# Substitutions in an antibody Fv modelled against an Mrr-like domain

The target was a bacterial restriction system protein, annotated as Mrr-like N-terminal domain-containing protein.

Target sequence: MAVPNFQEFFWPLLELASDGQEHTLTEAAEVVARRFGLTEAERNEPLPSGKQTRFWNRLSWARTYLQKAQLLASAGRARFRITERGRKVLEEHPPALDVSYLLE

Starting Fv, with VH and VL each numbered sequentially: VH: QVQLVQSGAEVKKPGASVKVSCKVSGYTIIDLAIHWVRQAPGKGLEWMGGFIPDINYRIYAQKFQGRVTMTEDTSTDTAYMELSSLRSEDTAVYYCATQVFDESPELRLDPWGRGTLVTVSS VL: QSALTQPPSASGSPGQSVTISCTGTSSDVRGYDYVSWYQQHPGKAPKLMIYEDSKRPSGVPDRFSGSKSGNTASLTVSGLQAEDEADYYCSSSDFLGLRAVFGTGTKVTVL

Co-folded model of the target and the binder:
Amino acid sequence: MAVPNFQEFFWPLLELASDGQEHTLTEAAEVVARRFGLTEAERNEPLPSGKQTRFWNRLSWARTYLQKAQLLASAGRARFRITERGRKVLEEHPPALDVSYLLE
Amino acid sequence: QVQLVQSGAEVKKPGASVKVSCKVSGYTIIDLAIHWVRQAPGKGLEWMGGFIPDINYRIYAQKFQGRVTMTEDTSTDTAYMELSSLRSEDTAVYYCATQVFDESPELRLDPWGRGTLVTVSS
Amino acid sequence: QSALTQPPSASGSPGQSVTISCTGTSSDVRGYDYVSWYQQHPGKAPKLMIYEDSKRPSGVPDRFSGSKSGNTASLTVSGLQAEDEADYYCSSSDFLGLRAVFGTGTKVTVL
């Protein structure tokens, strides 16, 4: 029912980027929304501020945390790409890719 | 506008525990990180820990490991900080402050609650 | 471990500028040790004045400016006014923005 917390977007984002190509968050939003079976209401639910949707906000944070942990790299102008470290994490397939994992 | 309302002042004896509340209005607590910062009389600001309700993640300053617990009640948008085994040096004003996840994930604490004075005296 | 050292005091006359240093931040080690600055009047909660080294939240006058060079962040208060007399704290965080540390604090006096 509810939009997943931002940690649940870490793995899907990393998988999307596994082709080594540049991706945008707009592109990722379409893929991730389908993966989680989000309804239109869930996808469009606004944050209390009204500045953006809860879904977009949490997806943006997930992308940012993956970049800070160097699993994704910025590829310029709102684009990102997987790093070698990100590929290694995909290969290792840890039981959970969460904030605790990223802090290691 | 996010507003933080903290519980009232408390007087405690050494060895007791205190639980300070911080009610969030104008925003949902699930979309925030909550931080607790204390200030002893005449002293500087001391970060105690932070909590991200959405992912149930807590990080405590090492000084308070084992004595502090940070929790929340999302149905009332209220955060709690419980400090146990109180000593006289725990006398301080305890602040809650928020990190809003609606923009950048970089740490910035805005707004702050007004603070809760906890006095520990024999 | 990052220890943030500030001068214990600073002063200036009305209309002048005061610059407060904050030393111990290291962007080279973590790459994102952003600095924030907080103002605190006696008996009041801290107020965010600067974040991400140099950005001002809405409602903070542009006479407050922040900068960072190497291992030192600075807060400059220009056009000093009586209400600027307060304690000022810098703060930095870990790379995920989850763990904070505060500077030792600087009391600004307006002469």
């Amino acid at each position: 029912m509810a939009v997943p917390n931002f940690q649940e977007f870490f793995w899907p984002l990393l998988e999307l980027a596994s082709d080594g190509q540049e991706h945008t968050l707009t592109e990722a939003a379409e893929v991730v929304a389908r993966r989680f079976g989000l309804t239109e209401a869930e996808r469009n639910e606004p944050l209390p501020s009204g500045k953006q949707t809860r879904f977009w906000n949490r997806l943006s944070w997930a992308r940012t945390y993956l970049q800070k942990a160097q699993l994704l790299a910025s590829a310029g102008r709102a684009r990102f790409r997987i790093t070698e470290r990100g590929r290694k994490v995909l290969e290792e397939h840890p039981p959970a890719l969460d904030v605790s994992y990223l802090l290691e | 506008q996010v507003q933080l309302v903290q519980s009232g002042a408390e007087v405690k004896k050494p060895g007791a525990s205190v639980k300070v509340s911080c009610k969030v209005s104008g925003y949902t607590i699930i979309d925030l990180a909550i931080h607790w910062v204390r200030q002893a009389p005449g002293k500087g600001l001391e970060w105690m820990g932070g909590f991200i309700p959405d992912i149930n993640y807590r990080i405590y300053a090492q000084k308070f490991q084992g004595r502090v617990t940070m929790t929340e009640d999302t149905s009332t948008d209220t955060a709690y900080m419980e400090l146990s085994s109180l000593r006289s040096e725990d006398t301080a004003v305890y602040y809650c402050a928020t990190q809003v996840f609606d923009e950048s994930p970089e740490l910035r604490l805005d707004p702050w609650g007004r603070g809760t004075l906890v006095t520990v005296s024999s | 471990q990052s220890a943030l050292t500030q001068p214990p005091s600073a002063s200036g006359s009305p209309g002048q500028s005061v610059t407060i240093s904050c030393t111990g931040t290291s962007s080279d080690v973590r790459g994102y040790d952003y600095v924030s600055w907080y103002q605190q009047h006696p008996g009041k909660a801290p107020k965010l004045m600067i974040y991400e080294d140099s950005k001002r939240p809405s409602g903070v006058p542009d006479r407050f400016s922040g900068s960072k060079s190497g291992n030192t962040a600075s807060l400059t208060v220009s056009g000093l006014q009586a209400e600027d007399e307060a304690d000022y704290y810098c703060s930095s965080s870990d790379f995920l923005g989850l763990r904070a540390v505060f500077g030792t604090g600087t009391k600004v006096t307006v002469l």

All structures were computed, and each effect was judged by comparing predicted interfaces, with nothing measured.

## CDR-H3 and CDR-H2 along the target's helices

The first mutant, VH P105I, left predicted affinity essentially unchanged. In CDR-H3, the proline had rested against W61, T64 and Y65 of the target, and isoleucine touched the same residues. This helical surface apparently accepted either nonpolar side chain. The starting design remained the running best.

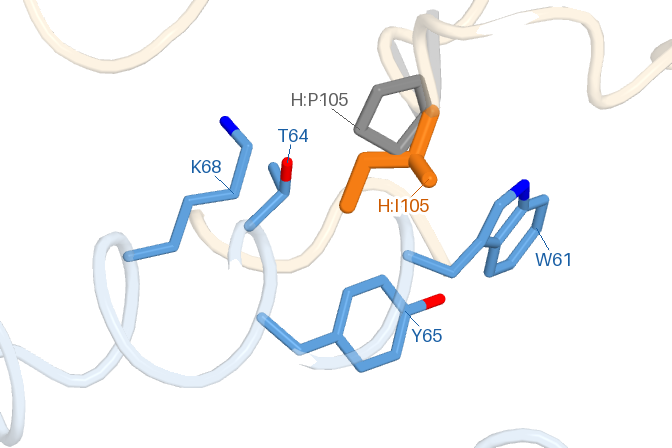
VH P105I beside target W61, T64, Y65 and K68, with the old side chain in gray, the new one in orange and the target's residues in blue. These views use one predicted model apiece and draw its polar contacts as dashes; the text counts only contacts that most of the models share.

With VH I52R/Y57V, predicted binding was much weaker. In CDR-H2, I52 had grazed target F6, while Y57 had covered target V99 and L103. The mutant could not be placed reliably, so its contacts were unknown. Putting a charge beside a phenyl ring or shrinking the cover over a hydrophobic patch could each have been costly. Neither substitution was kept.

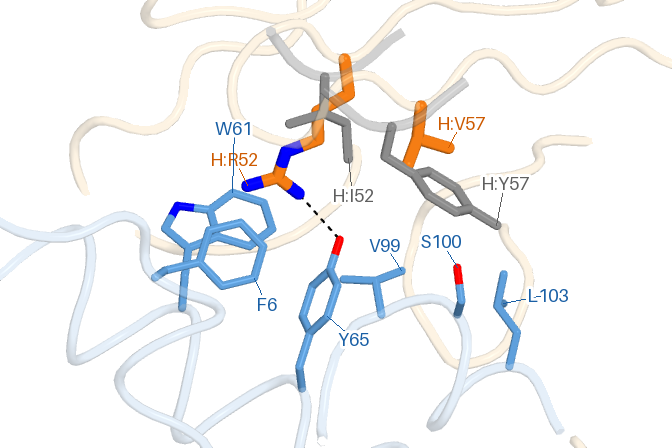
VH I52R/Y57V with target F6, W61, Y65, V99, S100 and L103.

VH D54K/S104T was predicted to destabilize the complex severely and was discarded. VH D54 had formed a salt bridge with target R58 and touched target N5, whereas VH S104 had only brushed target W61. No dependable binding geometry emerged. Repulsion between the new lysine and the arginine was a plausible cause, although the threonine's share could not be separated.

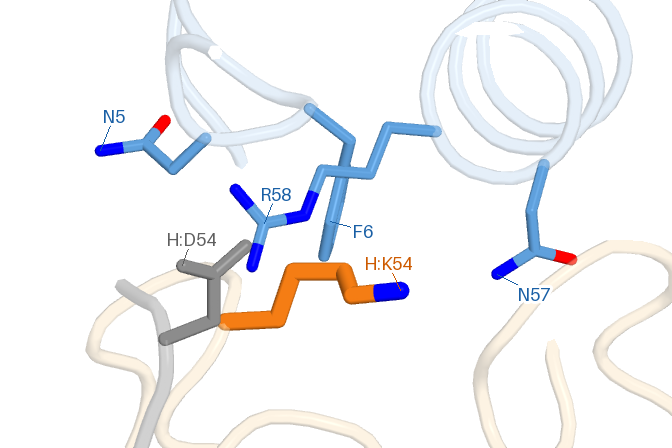
VH D54K near target N5, F6, N57 and R58, with the mutant laid onto the earlier design's pose.

## CDR-L3 and the VH residues around target R58

Predicted affinity fell when VH D54Y/Y57F was combined with VL L96V/L98F. VH Y54 lay against target N5, F6 and R58 but could not form the aspartate's salt bridge, and VH D31 lost its own bridge to R58. VH F57 retained the tyrosine's contacts. In CDR-L3, the shorter V96 still touched target Y65 and L103 but gave up contact with K68 and a backbone hydrogen bond to Y65, while VL F98 remained peripheral. VL F95 also lost its backbone hydrogen bond to target K68. With polar contacts missing from both chains, no single substitution could be blamed, and the starting design stood.

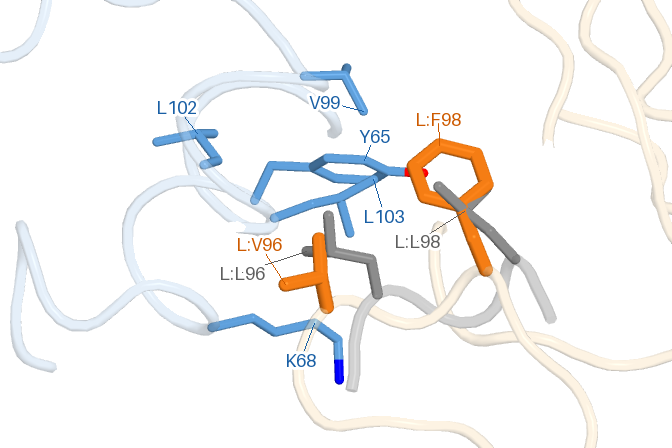
VL L96V/L98F with target Y65, K68, V99, L102 and L103.

The combination of VH Y27K/D31M/S104A and VL L96H was predicted to diminish binding sharply. In CDR-H1, Y27 had lain on target P48, and D31 had paired with target R54 and R58. Methionine could not replace those charge pairs, and histidine may have suited the surface of target Y65 and L103 less well than leucine. These remained inferences, because the mutant had no trustworthy pose. It was set aside.

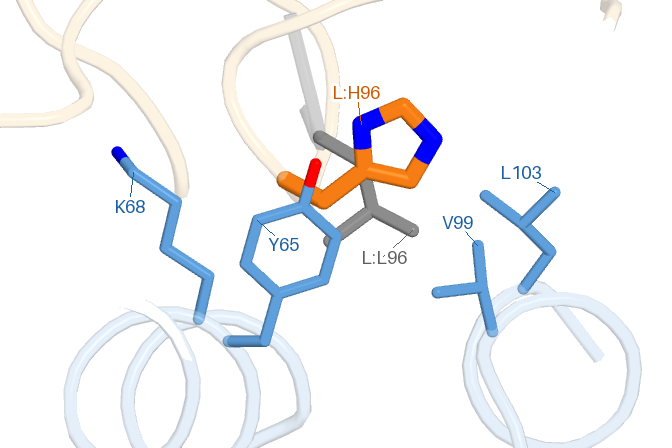
VL L96H near target Y65, K68, V99 and L103.

VH I30M made no appreciable difference to predicted binding. Both side chains made only glancing contact with target R58, suggesting that this CDR-H1 position lay too far toward the edge for the exchange to matter. Isoleucine was retained.

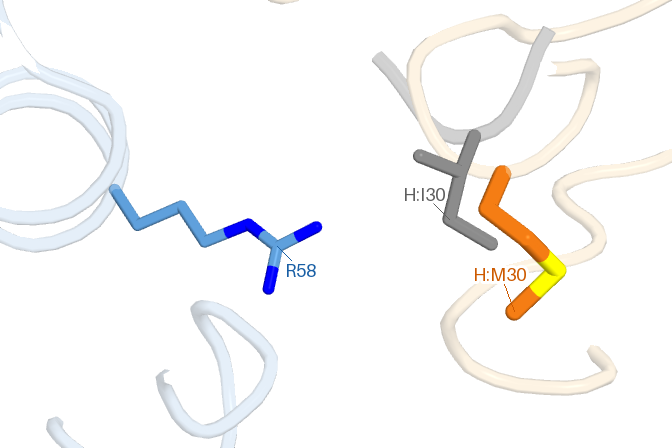
VH I30M beside target R58.

Predicted affinity fell steeply for VH I55L/F101I/D102I with VL L98F. VH F101 had packed against target W61 and hydrogen bonded through the backbone to N57 and W61; isoleucine scarcely reached the surface. VH D102 had engaged the target loop containing L47, S49, K51 and Q52, including a hydrogen bond to S49, but I102 sat against N57 and R58 instead. VH L55 lacked the earlier contacts with target N5 and F6, and VL F98 stayed marginal. The displacement of CDR-H3 from its partners offered a likely explanation, without singling out a substitution. None was carried forward.

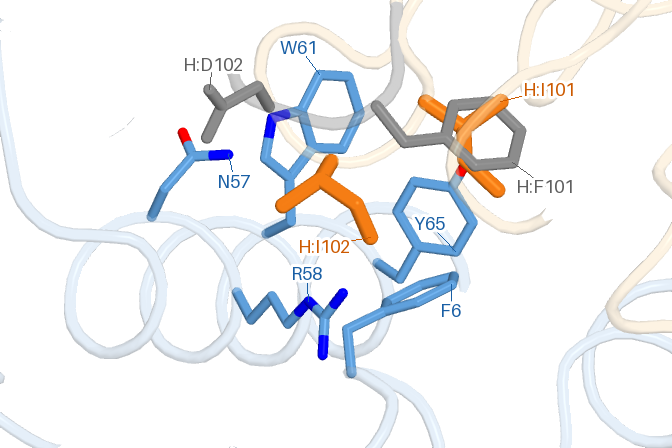
VH F101I/D102I with target F6, N57, R58, W61 and Y65, with the old binder laid onto the new pose.

On its own, VH D31Y was expected to hurt binding. The aspartate had touched target L47 and formed salt bridges with R54 and R58, whereas tyrosine merely lay against R54. VH D102 gained a salt bridge to target R54 but lost its hydrogen bond to S49, and other gains nearby evidently did not compensate. A small acid seemed better matched to the paired arginines than a neutral ring, and D31 stayed.

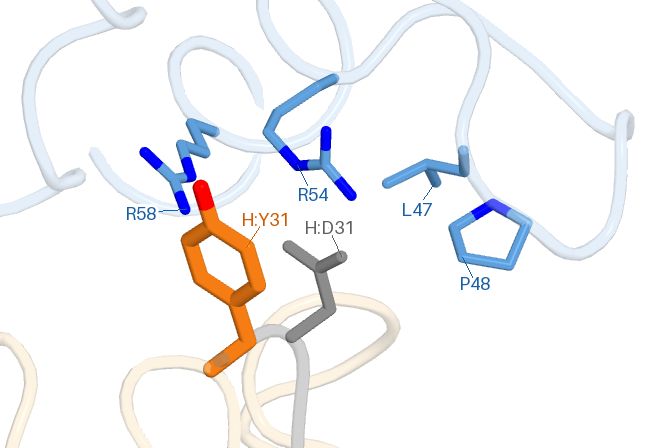
VH D31Y with target L47, P48, R54 and R58.

VH D54Q was predicted to stabilize the complex. Glutamine traded the salt bridge with target R58 for a hydrogen bond, added another to the backbone of target F6, and packed against N5, F6 and R58. Its longer side chain ends in an amide that can both donate and accept hydrogen bonds, which probably let it link these two parts of the target. VL L96 and L98 also gained contact with target L102 and L103, respectively. This mutant became the running best.

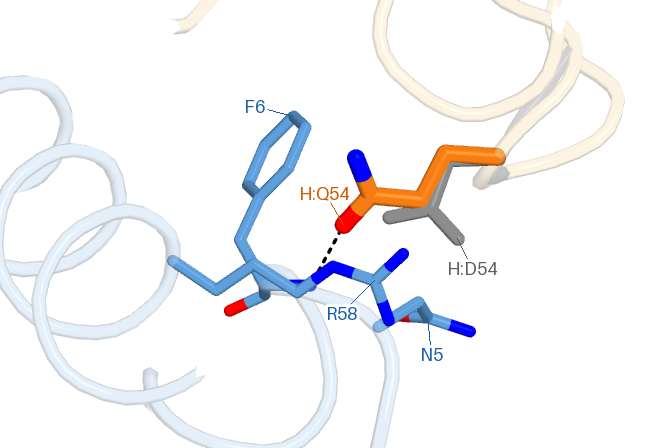
VH D54Q with target N5, F6 and R58.

## Target W61, K68 and the patch around L103

Predicted affinity held level with VL F95Y. The tyrosine formed hydrogen bonds to the backbone of target L102 and L103, as its added hydroxyl allowed, but the phenylalanine's contact with A69 and backbone hydrogen bond to K68 disappeared. Gains and losses appeared to cancel, and the running best did not change.

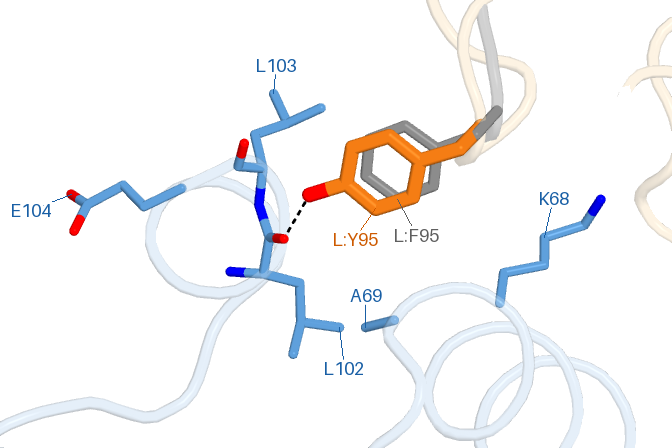
VL F95Y with target K68, A69, L102, L103 and E104.

For VH Q54D/Y57F/E106P/L107V, predicted binding was far weaker. Restoring aspartate recovered the salt bridge to target R58 but removed the hydrogen bond to the F6 backbone. Proline at VH 106 abolished the glutamate's salt bridge with target K68. VH F57 touched target V99 and L103, and VH 107 had no persistent contact before or after. The reversion undid an earlier gain, and the missing charge pair may have added to the cost. The mutant was dropped.

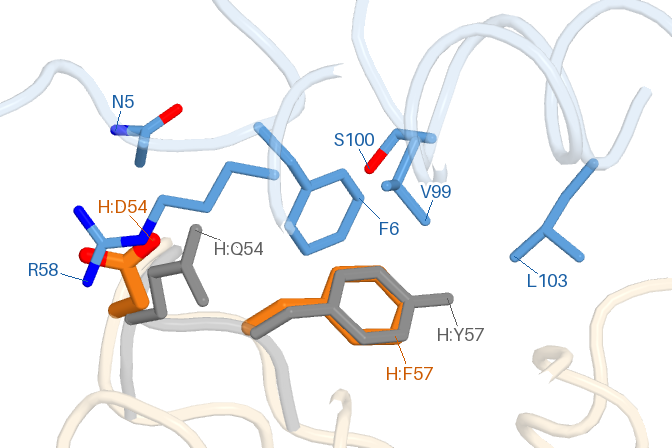
VH Q54D/Y57F with target N5, F6, R58, V99, S100 and L103.

Predicted affinity rose with VH I55L/V100I/P105F and VL F95Y. VH L55 kept contact with target N5, F6 and Q7 while releasing V99. VH F105 lay across target S60, W61 and T64, reaching S60 in place of the proline's Y65. VL Y95 hydrogen bonded to the backbone of target L102, and VH 100 made no lasting contact in either form. The broad phenyl ring might have covered the helix more effectively, but it was never tested alone. All four substitutions entered the running best.

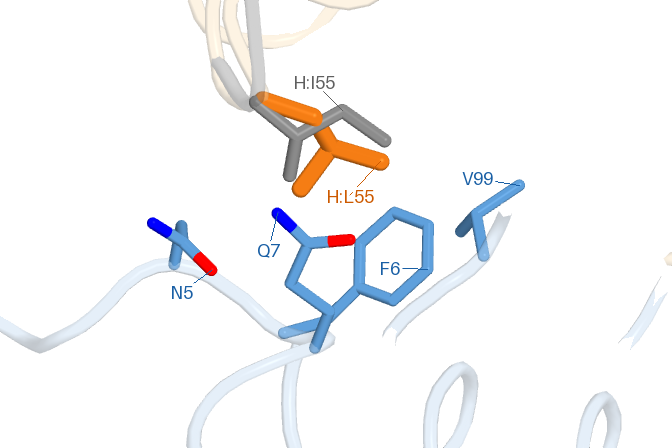
VH I55L with target N5, F6, Q7 and V99.

VH Y57F/E106D was expected neither to help nor to hurt. VH F57 exchanged contact with target S100 for L103, and VL Y95 gained a hydrogen bond to the L103 backbone. Meanwhile, VH D106, a methylene shorter than glutamate, lost the salt bridge to target K68. Opposing effects may have balanced, and the pair was not adopted.

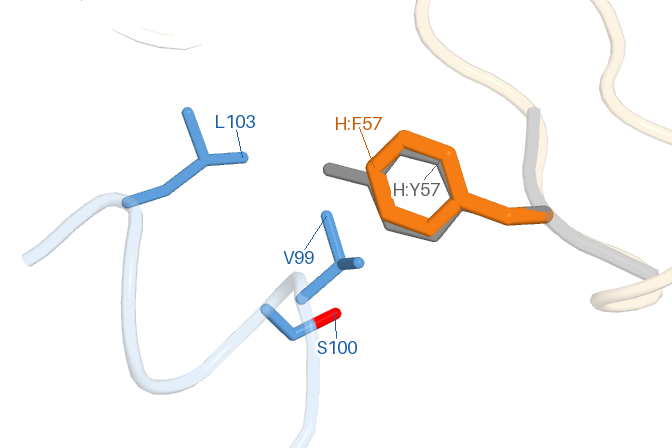
VH Y57F with target V99, S100 and L103.

Together, VH Y57F and VL G31R were predicted to boost binding. Again F57 lay on target V99 and L103, a nonpolar surface suited to a phenyl ring, and VL Y95 gained the hydrogen bond to the L103 backbone, although VL L96 lost its backbone bond to target Y65. This time VH E106 was preserved. Neither glycine nor arginine at VL 31, in CDR-L1, touched the target consistently, so the contacts could not explain any contribution from it. Both substitutions passed into the running best.

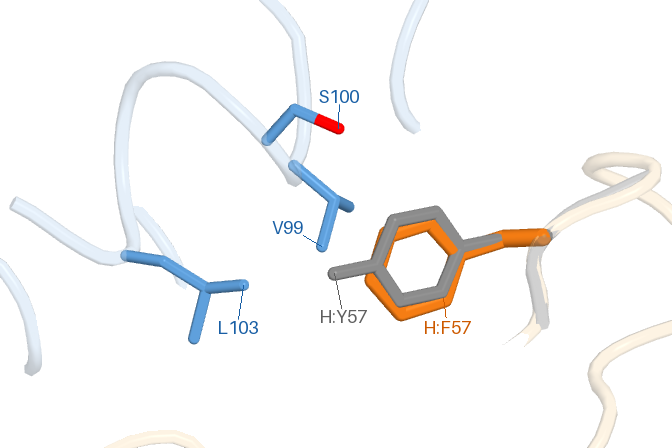
VH Y57F against target V99, S100 and L103.

## Around target F6 and W61

VH L55N/D102N with VL R30Y/L96Y was predicted to destabilize the complex greatly. VH L55 had packed against target N5, F6 and Q7, VH D102 had hydrogen bonded to target S49 and Q52, and VL L96 had nestled among target Y65, K68, L102 and L103. VL R30 had only skimmed target Q70. The mutant's placement was too uncertain to interpret, though added polarity at VH 55, lost charge at VH 102 and crowding at VL 96 were all possible causes. It was not retained.

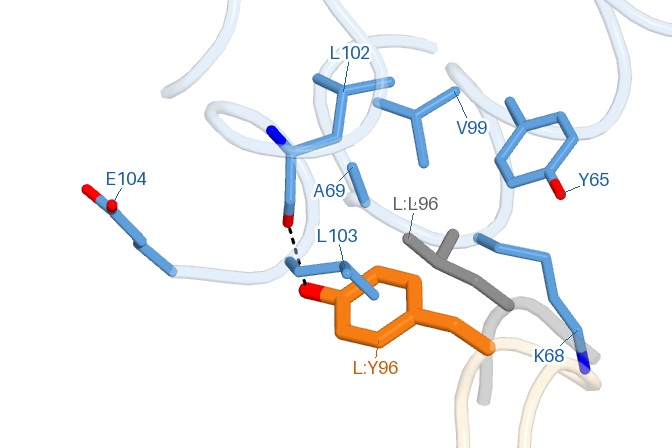
VL L96Y near target Y65, K68, A69, V99, L102 and L103.

With VH L55V, predicted binding stayed about as strong. Valine reached the same target residues, N5, F6 and Q7, and neighbouring VH I52 and Q54 gained contact with F6, perhaps making up for its smaller size. Leucine remained in the running best.

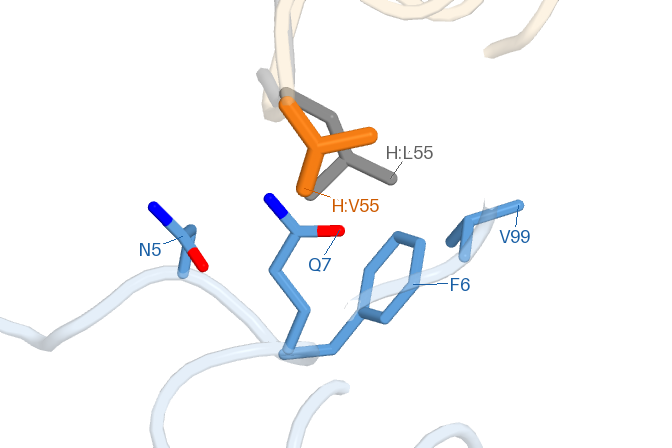
VH L55V with target N5, F6, Q7 and V99.

A large fall in predicted affinity followed VH F101I/E106D. The phenylalanine had packed against both F6 and W61 of the target; isoleucine kept W61 but lost F6 and the backbone hydrogen bond to N57. VH D106 again failed to pair with target K68. Because E106D had been tolerated alongside Y57F, suspicion fell mainly on the missing aromatic ring, although F101I was not tested alone. Both substitutions were rejected.

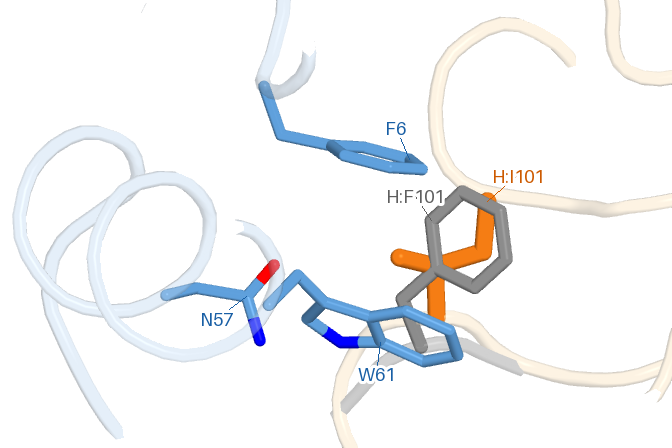
VH F101I with target F6, N57 and W61.

VH L55H was expected to hurt binding badly. Histidine left target Q7 and settled against F6, R58 and W61, with a backbone hydrogen bond to N5. VH Q54 lost its hydrogen bond to the target F6 backbone, and VH F101 lost both its contact with F6 and its backbone bond to W61. The polar ring seemed to disturb its neighbours where aliphatic side chains had fitted, and the running best was unchanged.

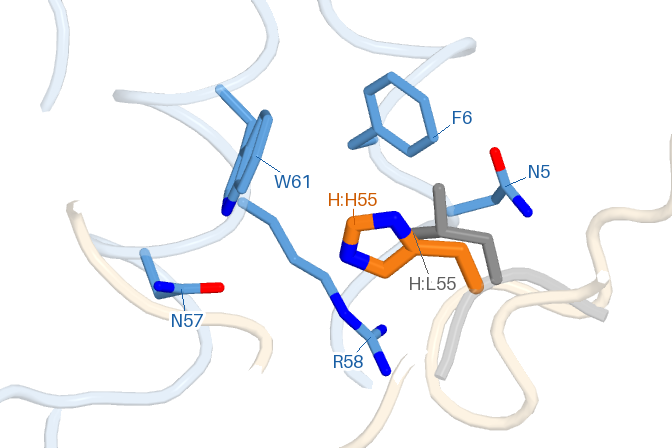
VH L55H with target N5, F6, N57, R58 and W61, with the old binder laid onto the new pose.

## The resulting interface

The best design overall carried VH D54Q/I55L/Y57F/V100I/P105F and VL G31R/F95Y. Its predicted binding was much stronger than that of the starting Fv, and its interface was modelled with confidence.

Final sequence: VH: QVQLVQSGAEVKKPGASVKVSCKVSGYTIIDLAIHWVRQAPGKGLEWMGGFIPQLNFRIYAQKFQGRVTMTEDTSTDTAYMELSSLRSEDTAVYYCATQIFDESFELRLDPWGRGTLVTVSS VL: QSALTQPPSASGSPGQSVTISCTGTSSDVRRYDYVSWYQQHPGKAPKLMIYEDSKRPSGVPDRFSGSKSGNTASLTVSGLQAEDEADYYCSSSDYLGLRAVFGTGTKVTVL

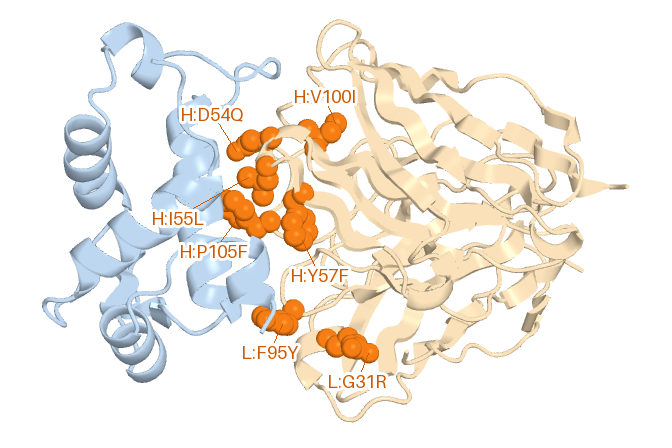
The whole final complex, with the target in pale blue, the binder in pale orange and the side chains that differ from the start as orange spheres.

## What this target wants from a binder

The predictions favored aspartate at VH 31, facing target R54 and R58, and glutamine at VH 54, linking R58 to the F6 backbone. These preferences, and that for an aliphatic side chain over histidine at VH 55, rested on single substitutions. Evidence from combined substitutions supported phenylalanine at VH 101 against target F6 and W61, aspartate at VH 102 beside S49 and Q52, and glutamate at VH 106, long enough to reach K68.

Nonpolar packing completed the favored interface, with phenylalanine at VH 105 over target W61, phenylalanine at VH 57 over V99 and L103, and leucine at VL 96 between Y65 and L103. VL 95 accepted either phenylalanine or tyrosine.

The predictions argued most directly against tyrosine at VH 31 and histidine at VH 55. Less directly, they disfavored positive charge at VH 52 or 54, removal of the ring at VH 57 or 101, and replacement of VH D102 or VL L96.